The target is a peptidase A2 domain-containing protein from Nasonia vitripennis.

Target sequence: MIESGADTSLVAAADRARIIPNDGLLDTFAICMLKKYNILHKDGSVNQDHDSYTIFSDNPDVYRISERCKAKIGKDAGETARKIMNCFAEDGDSLLPYSTHPPPTPC

Starting binder sequence: PSLSKKEEKEAKKELRKILKKFFNDKISFNEVKKRILKIKKKYGLSSRELMRLIVEVMFEMFEKGEMSEFFFHVNLLLFILASAAN

This is the structural model for those sequences.
Amino acid sequence: MIESGADTSLVAAADRARIIPNDGLLDTFAICMLKKYNILHKDGSVNQDHDSYTIFSDNPDVYRISERCKAKIGKDAGETARKIMNCFAEDGDSLLPYSTHPPPTPC
Amino acid sequence: PSLSKKEEKEAKKELRKILKKFFNDKISFNEVKKRILKIKKKYGLSSRELMRLIVEVMFEMFEKGEMSEFFFHVNLLLFILASAAN
């Protein structure tokens, strides 16, 4: 019943490394998450459709990083998903004004 | 700076309901974006204010044990970056 979760030790290791390992063990997780957020179509191809609803369209850094990372292409959907998620983690970190240990900037 | 503490609390309550439904696969990401744009309009939020509120709501879900630290980081990054462009 619960095949929905990745192995928690593998997920924790990926979080600590801020990357998805290239061994393919988390490929299903990565593909599933990107499909959930409409980055991948149901068939695994990268979604290039124009989005009818954008939330942060007035933030050019968010747009630029999103488009750059979505252009990462691998040999298959798993490698593509890993590249995109790792790009988000590496390039997108600067977009977050807060972390699990938030900086003191209330306004 | 235009948002009162009362309005901020109300906006976060609405955002929390939407995000819980999304994380439980009750609504699609397109529906989430649609509803959040309505909240942005309703409370006159800038994108910076909206991003802050979303971060705070997801962080509170993590603090309550409703998601792990990894899922907090992944969902936050995906939510922000996937919502900007297709």

All structures and binding outcomes here are computational predictions, and none has been measured.

## Trial 1: L81->F

The edit L81->F, in the binder's fourth helix, is predicted to be advantageous. The leucine lies against target I65, S66, F88 and L95. Phenylalanine keeps these contacts and the backbone hydrogen bond to target S66, and also reaches V62 and G92. The larger ring probably fills this mostly nonpolar pocket more completely. The edited design becomes the template, the running best on which further edits are made.

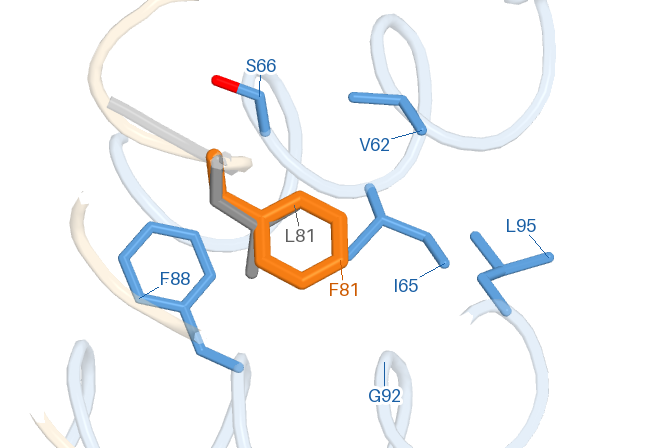
L81->F beside target V62, I65, S66, F88, G92 and L95, with the old side chain gray, the new one orange and target residues blue. These views use one predicted model apiece and draw its polar contacts as dashes; the text goes by what most predictions agree on, which may be fewer bonds.

## Trial 2: F59->Y/A85->S

With F59->Y/A85->S, predicted affinity increases. In the third helix, F59 rests on target P102, whereas tyrosine only grazes nearby residues. Near the binder's C-terminus, serine keeps the alanine's contact with target Y63, adds E67, and hydrogen bonds to S66 and K70. The backbone at binder positions 82 and 85 also bonds to target K70. These polar links suggest that serine supplies the gain, although the edits are not tested separately. Both enter the template.

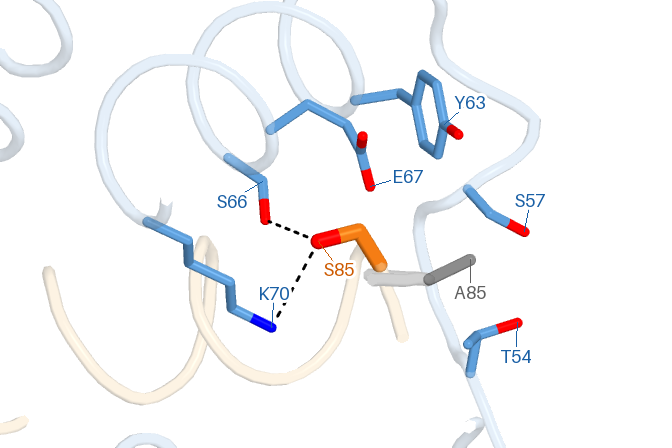
A85->S with target Y63, S66, E67 and K70.

## Trial 3: F29->V/F81->S

The pair F29->V/F81->S is predicted to be severely damaging. In the binder's second helix, valine still touches target Y37 and N38, as phenylalanine does. Serine at 81, however, retains only target F88 from the ring's many partners and loses the backbone bond to S66. Leaving a small polar group in a nonpolar pocket is the likelier cause, though valine may contribute. The template stays as it is.

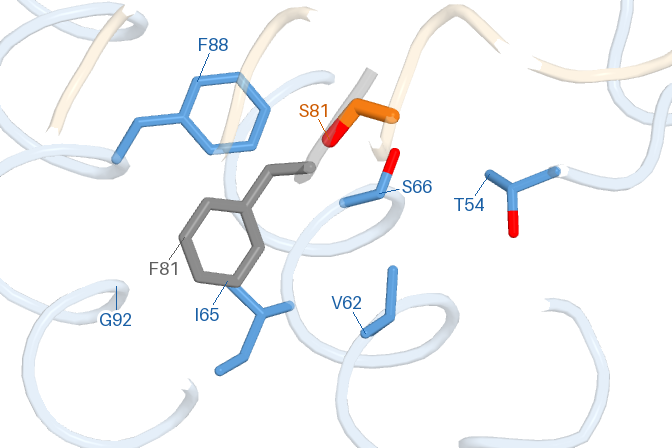
F81->S with target V62, I65, S66, F88 and G92.

## Trial 4: V55->A/H73->Y

Predicted affinity increases with V55->A/H73->Y. In the third helix, the change to alanine trades contact with target Y98 for P97. In the fourth, H73 has no consistent partner in the template, while tyrosine lies against target L96 and hydrogen bonds to D93. A longer aromatic side chain tipped with a hydroxyl plausibly suits these neighboring nonpolar and acidic residues, but the credit belongs to the pair. Both edits are carried forward.

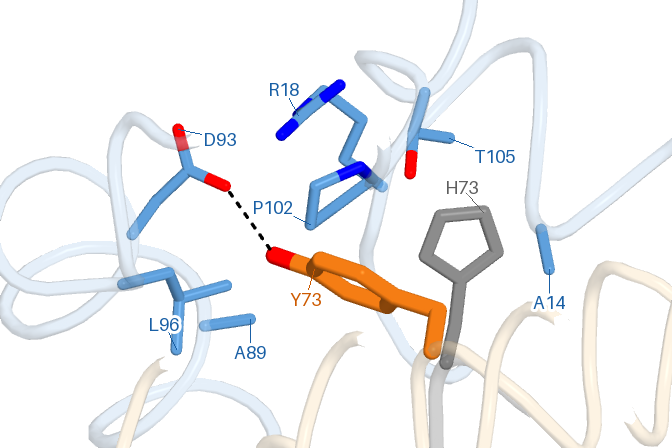
H73->Y with target D93 and L96.

## Trial 5: K33->E

K33->E is predicted to be damaging. This second-helix lysine forms a salt bridge with target D51, hydrogen bonds to the backbone of Y53, and lies along Y53 and I55. Glutamate keeps only the I55 contact. Reversing the charge near an aspartate probably explains the loss, which a new salt bridge between binder K40 and target D58 does not offset. The template keeps lysine.

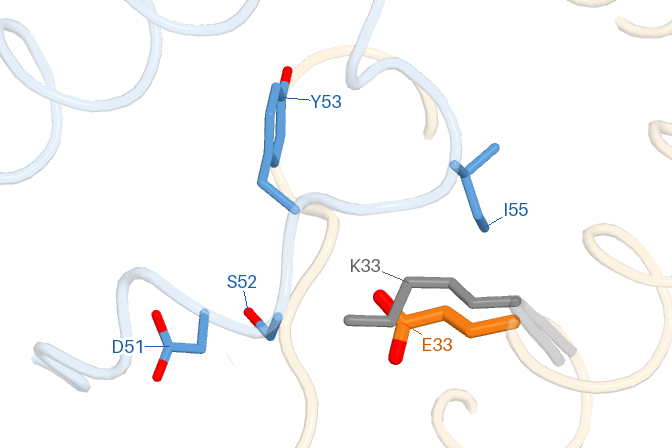
K33->E with target D51, Y53 and I55.

## Trial 6: S85->Y

When S85->Y is introduced, predicted affinity decreases. Tyrosine touches target H50 and K70 but gives up the serine's contact with Y63 and its hydrogen bonds to S66 and K70. The backbone bond from binder A82 to target K70 also disappears. Both residues carry a hydroxyl, but apparently only the short one can place it among these partners. Serine is retained.

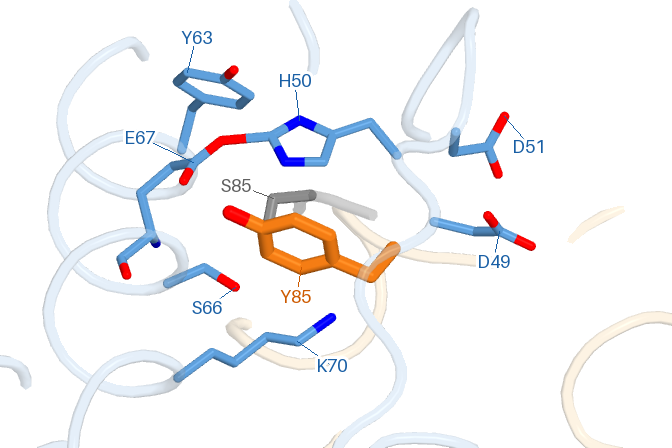
S85->Y, with the old binder laid onto the new pose, near target H50, Y63, S66 and K70.

## Trial 7: K20->R/N75->H

The combination K20->R/N75->H is predicted to be tolerated. Neither lysine nor arginine at position 20, in the first helix, holds a steady target contact. In the fourth helix, N75 hydrogen bonds to target Y37 through both side chain and backbone. Histidine keeps one bond and rests against target M33, K36 and Y37, perhaps an even exchange. With no clear gain, neither edit is kept.

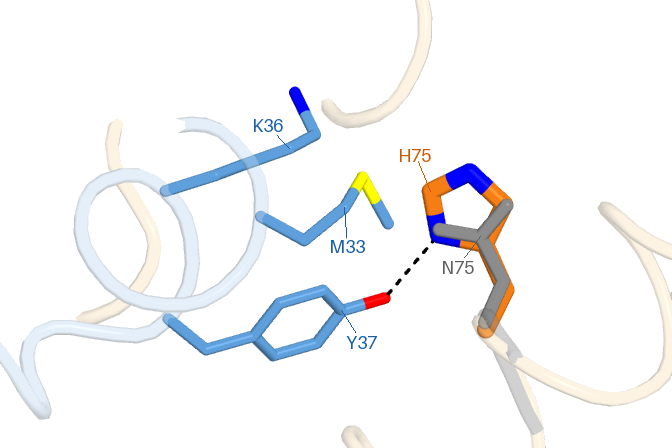
N75->H with target M33, K36 and Y37.

## Trial 8: F22->Q

F22->Q leaves predicted affinity essentially unchanged. The first-helix phenylalanine touches target K36 and Y37 and makes a backbone hydrogen bond to K36. Glutamine loses K36 but stays against Y37 and hydrogen bonds to it. This site seems to accept a polar contact in place of an aromatic one. The template keeps F22.

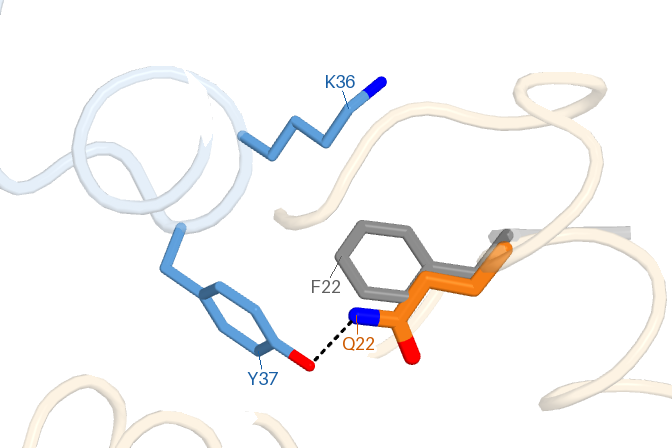
F22->Q with target K36 and Y37.

## Trial 9: F29->H

The edit F29->H is predicted to be tolerated and is not adopted. Histidine gives up the phenylalanine's contact with target N38, remains against Y37 and adds a hydrogen bond to that residue's backbone. Binder position 29 thus appears flexible in its chemistry, which supports, without proving, the inference that F81->S drives the loss in trial 3.

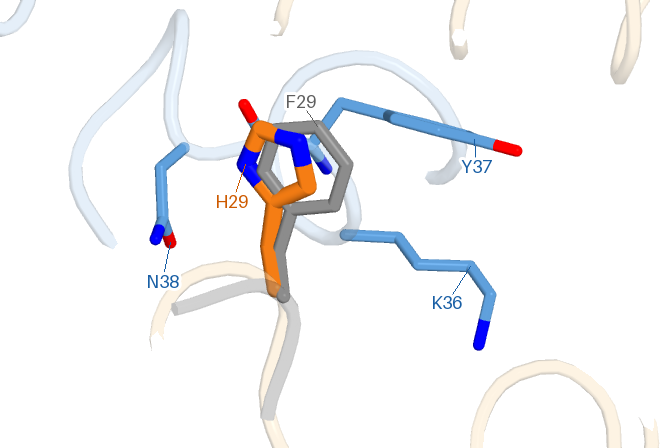
F29->H with target Y37 and N38.

## Trial 10: K34->I/N75->Q

Predicted affinity holds about level with K34->I/N75->Q. In the second helix, isoleucine lies on target Y53 just as lysine does, suggesting that this contact needs a carbon chain more than a charge. Glutamine at 75 loses the backbone bond to target Y37 but keeps a side-chain bond and touches M33. Asparagine, histidine and glutamine can therefore all pair with this tyrosine. The template is unchanged.

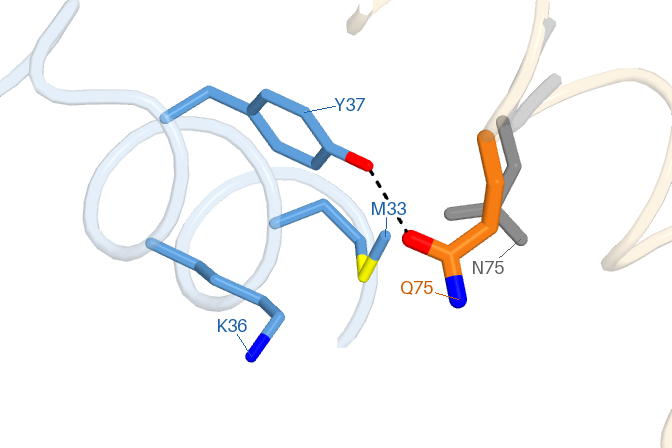
N75->Q with target M33 and Y37.

## Trial 11: F70->M

For F70->M, near the start of the fourth helix, the prediction is neutral. Both side chains rest on the target's F29. A flexible nonpolar residue apparently covers that ring about as well as another aromatic does. The binder's F70 stays in the template.

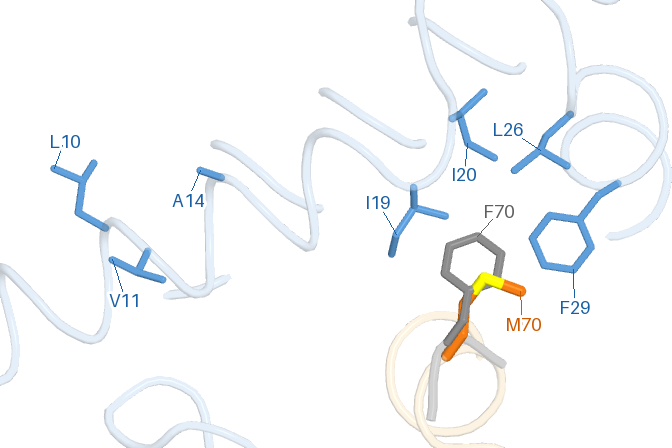
F70->M with target L26 and F29.

## Trial 12: E69->M/F81->E

Predicted affinity decreases sharply with E69->M/F81->E. No reliable bound arrangement emerges, so the new contacts cannot be read. In the template, binder E69 has no stable partner, whereas F81 sits among target V62, I65, F88 and L95. The cost of burying a carboxylate there is the probable cause, although the methionine's effect is not isolated. Both edits are discarded.

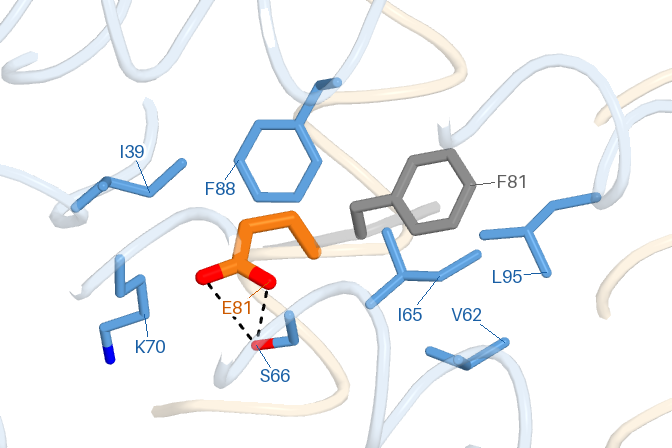
F81->E with target V62, I65, F88 and L95.

## Trial 13: E56->R

E56->R, in the binder's third helix, is predicted to be tolerated. Neither glutamate nor arginine engages the target consistently. Unlike the charge reversal at binder K33, this one breaks no salt bridge with the target, which may be why it matters so little. The edit is not kept.

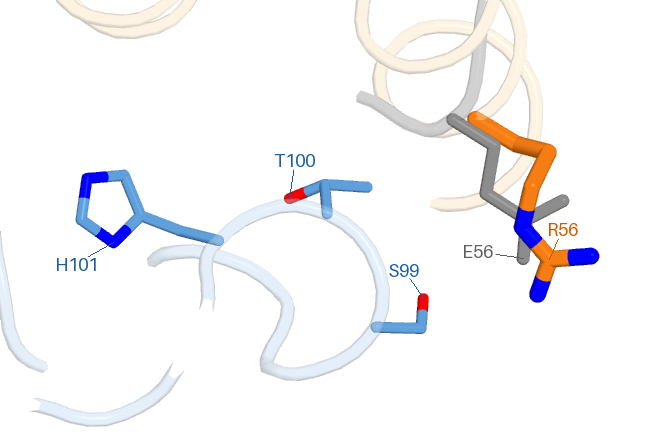
E56->R near target S99, T100 and H101.

## Trial 14: Y59->T/A84->L

Together, Y59->T/A84->L are predicted to be highly damaging. Threonine loses the tyrosine's contact with target P102 and merely brushes S99. At the end of the fourth helix, A84 fits against target F56 and V62. Leucine keeps V62 but leaves F56 for T54 and Y63, with a backbone bond to D51. Binder K33 also loses its hold on target Y53. The larger residue may force the helix end out of place, though the loss at 59 could also matter. Neither edit is retained.

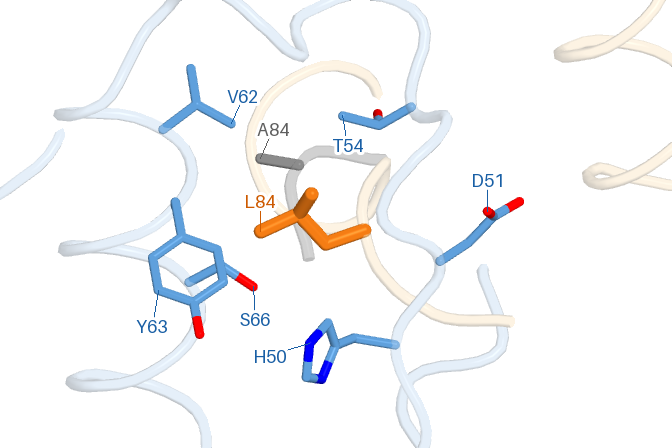
A84->L, with the old binder laid onto the new pose, near target D51, T54, V62 and Y63.

## Trial 15: A84->G

A84->G has little effect on predicted affinity. Without the methyl group, contact with target F56 and V62 becomes faint. Binder F79 and I80 pick up those two residues, and binder S83 gains a backbone bond to target F56, possibly compensating. Position 84 appears to cope with less bulk, consistent with crowding in trial 14. The template keeps alanine.

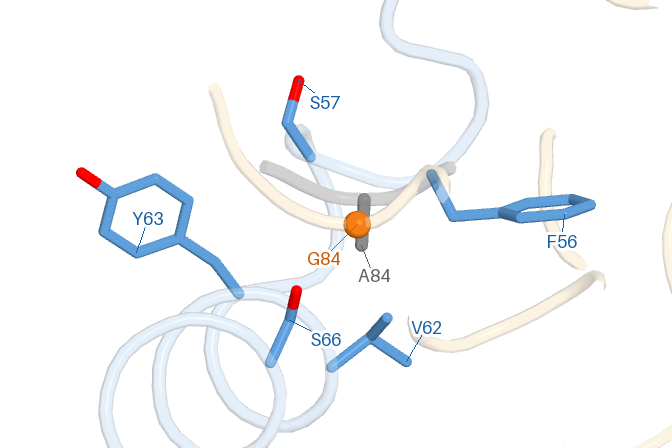
A84->G with target F56, V62 and Y63.

## Trial 16: F23->I/L77->P

A large decrease in predicted affinity follows F23->I/L77->P. Position 23, in the first helix, only skims the target with either residue. L77 lies against target F88, A89 and L96, and proline loses A89. The binder also shifts on the target, parting its K33 from target Y53. Proline lacks the amide hydrogen needed within a helix, so distortion of the fourth helix is a likely explanation, though the edits are only tested together. Neither is adopted.

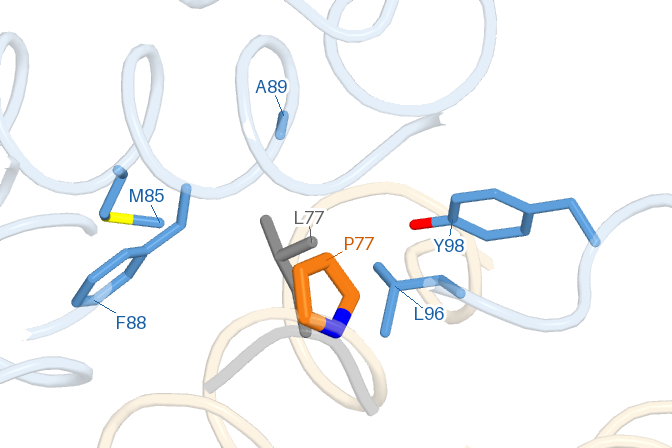
L77->P with target F88, A89 and L96.

## The resulting design

The best design is the template from trial 4, carrying V55->A/F59->Y/H73->Y/L81->F/A85->S. Its modelled interface is confident, and its predicted affinity is far higher than that of the starting binder.

Final sequence: PSLSKKEEKEAKKELRKILKKFFNDKISFNEVKKRILKIKKKYGLSSRELMRLIAEVMYEMFEKGEMSEFFFYVNLLLFIFASASN

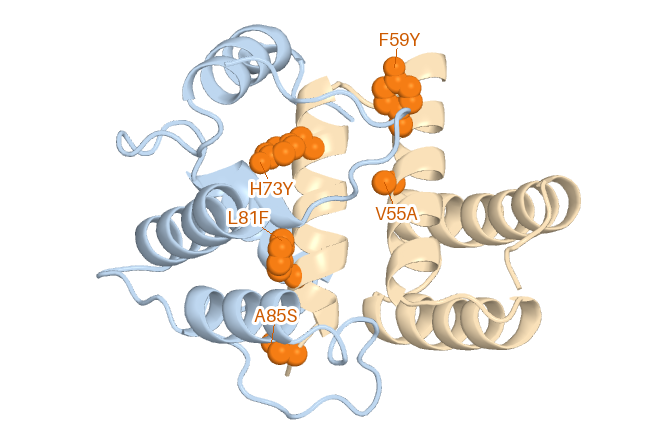
The whole final complex, with the target pale blue, the binder pale orange and side chains that differ from the start as orange spheres.

The predictions favor an intact fourth helix that presents nonpolar side chains to the target. Its main anchor is a large hydrophobic residue at binder position 81, with phenylalanine preferred to leucine in the pocket lined by target V62, I65, F88 and L95. Binder V74, L77 and L78 extend this surface across target M33, M85, F88 and L96.

Around that core, the predictions favor a positive charge at binder 33 for target D51, a small residue at 84, and a short hydrogen-bonding side chain at 85 for target S66 and K70. Tyrosine at 73, introduced together with alanine at 55, appears to suit target D93 and L96. Binder positions 22, 29, 34, 70 and 75 accept alternatives that preserve their main contact, and the charge at 56 seems unimportant.

The edits to avoid on these predictions are an acid at 33 and a bulky ring at 85. Evidence from paired edits also argues against a small polar or acidic residue at 81, added bulk at 84, and proline within the fourth helix.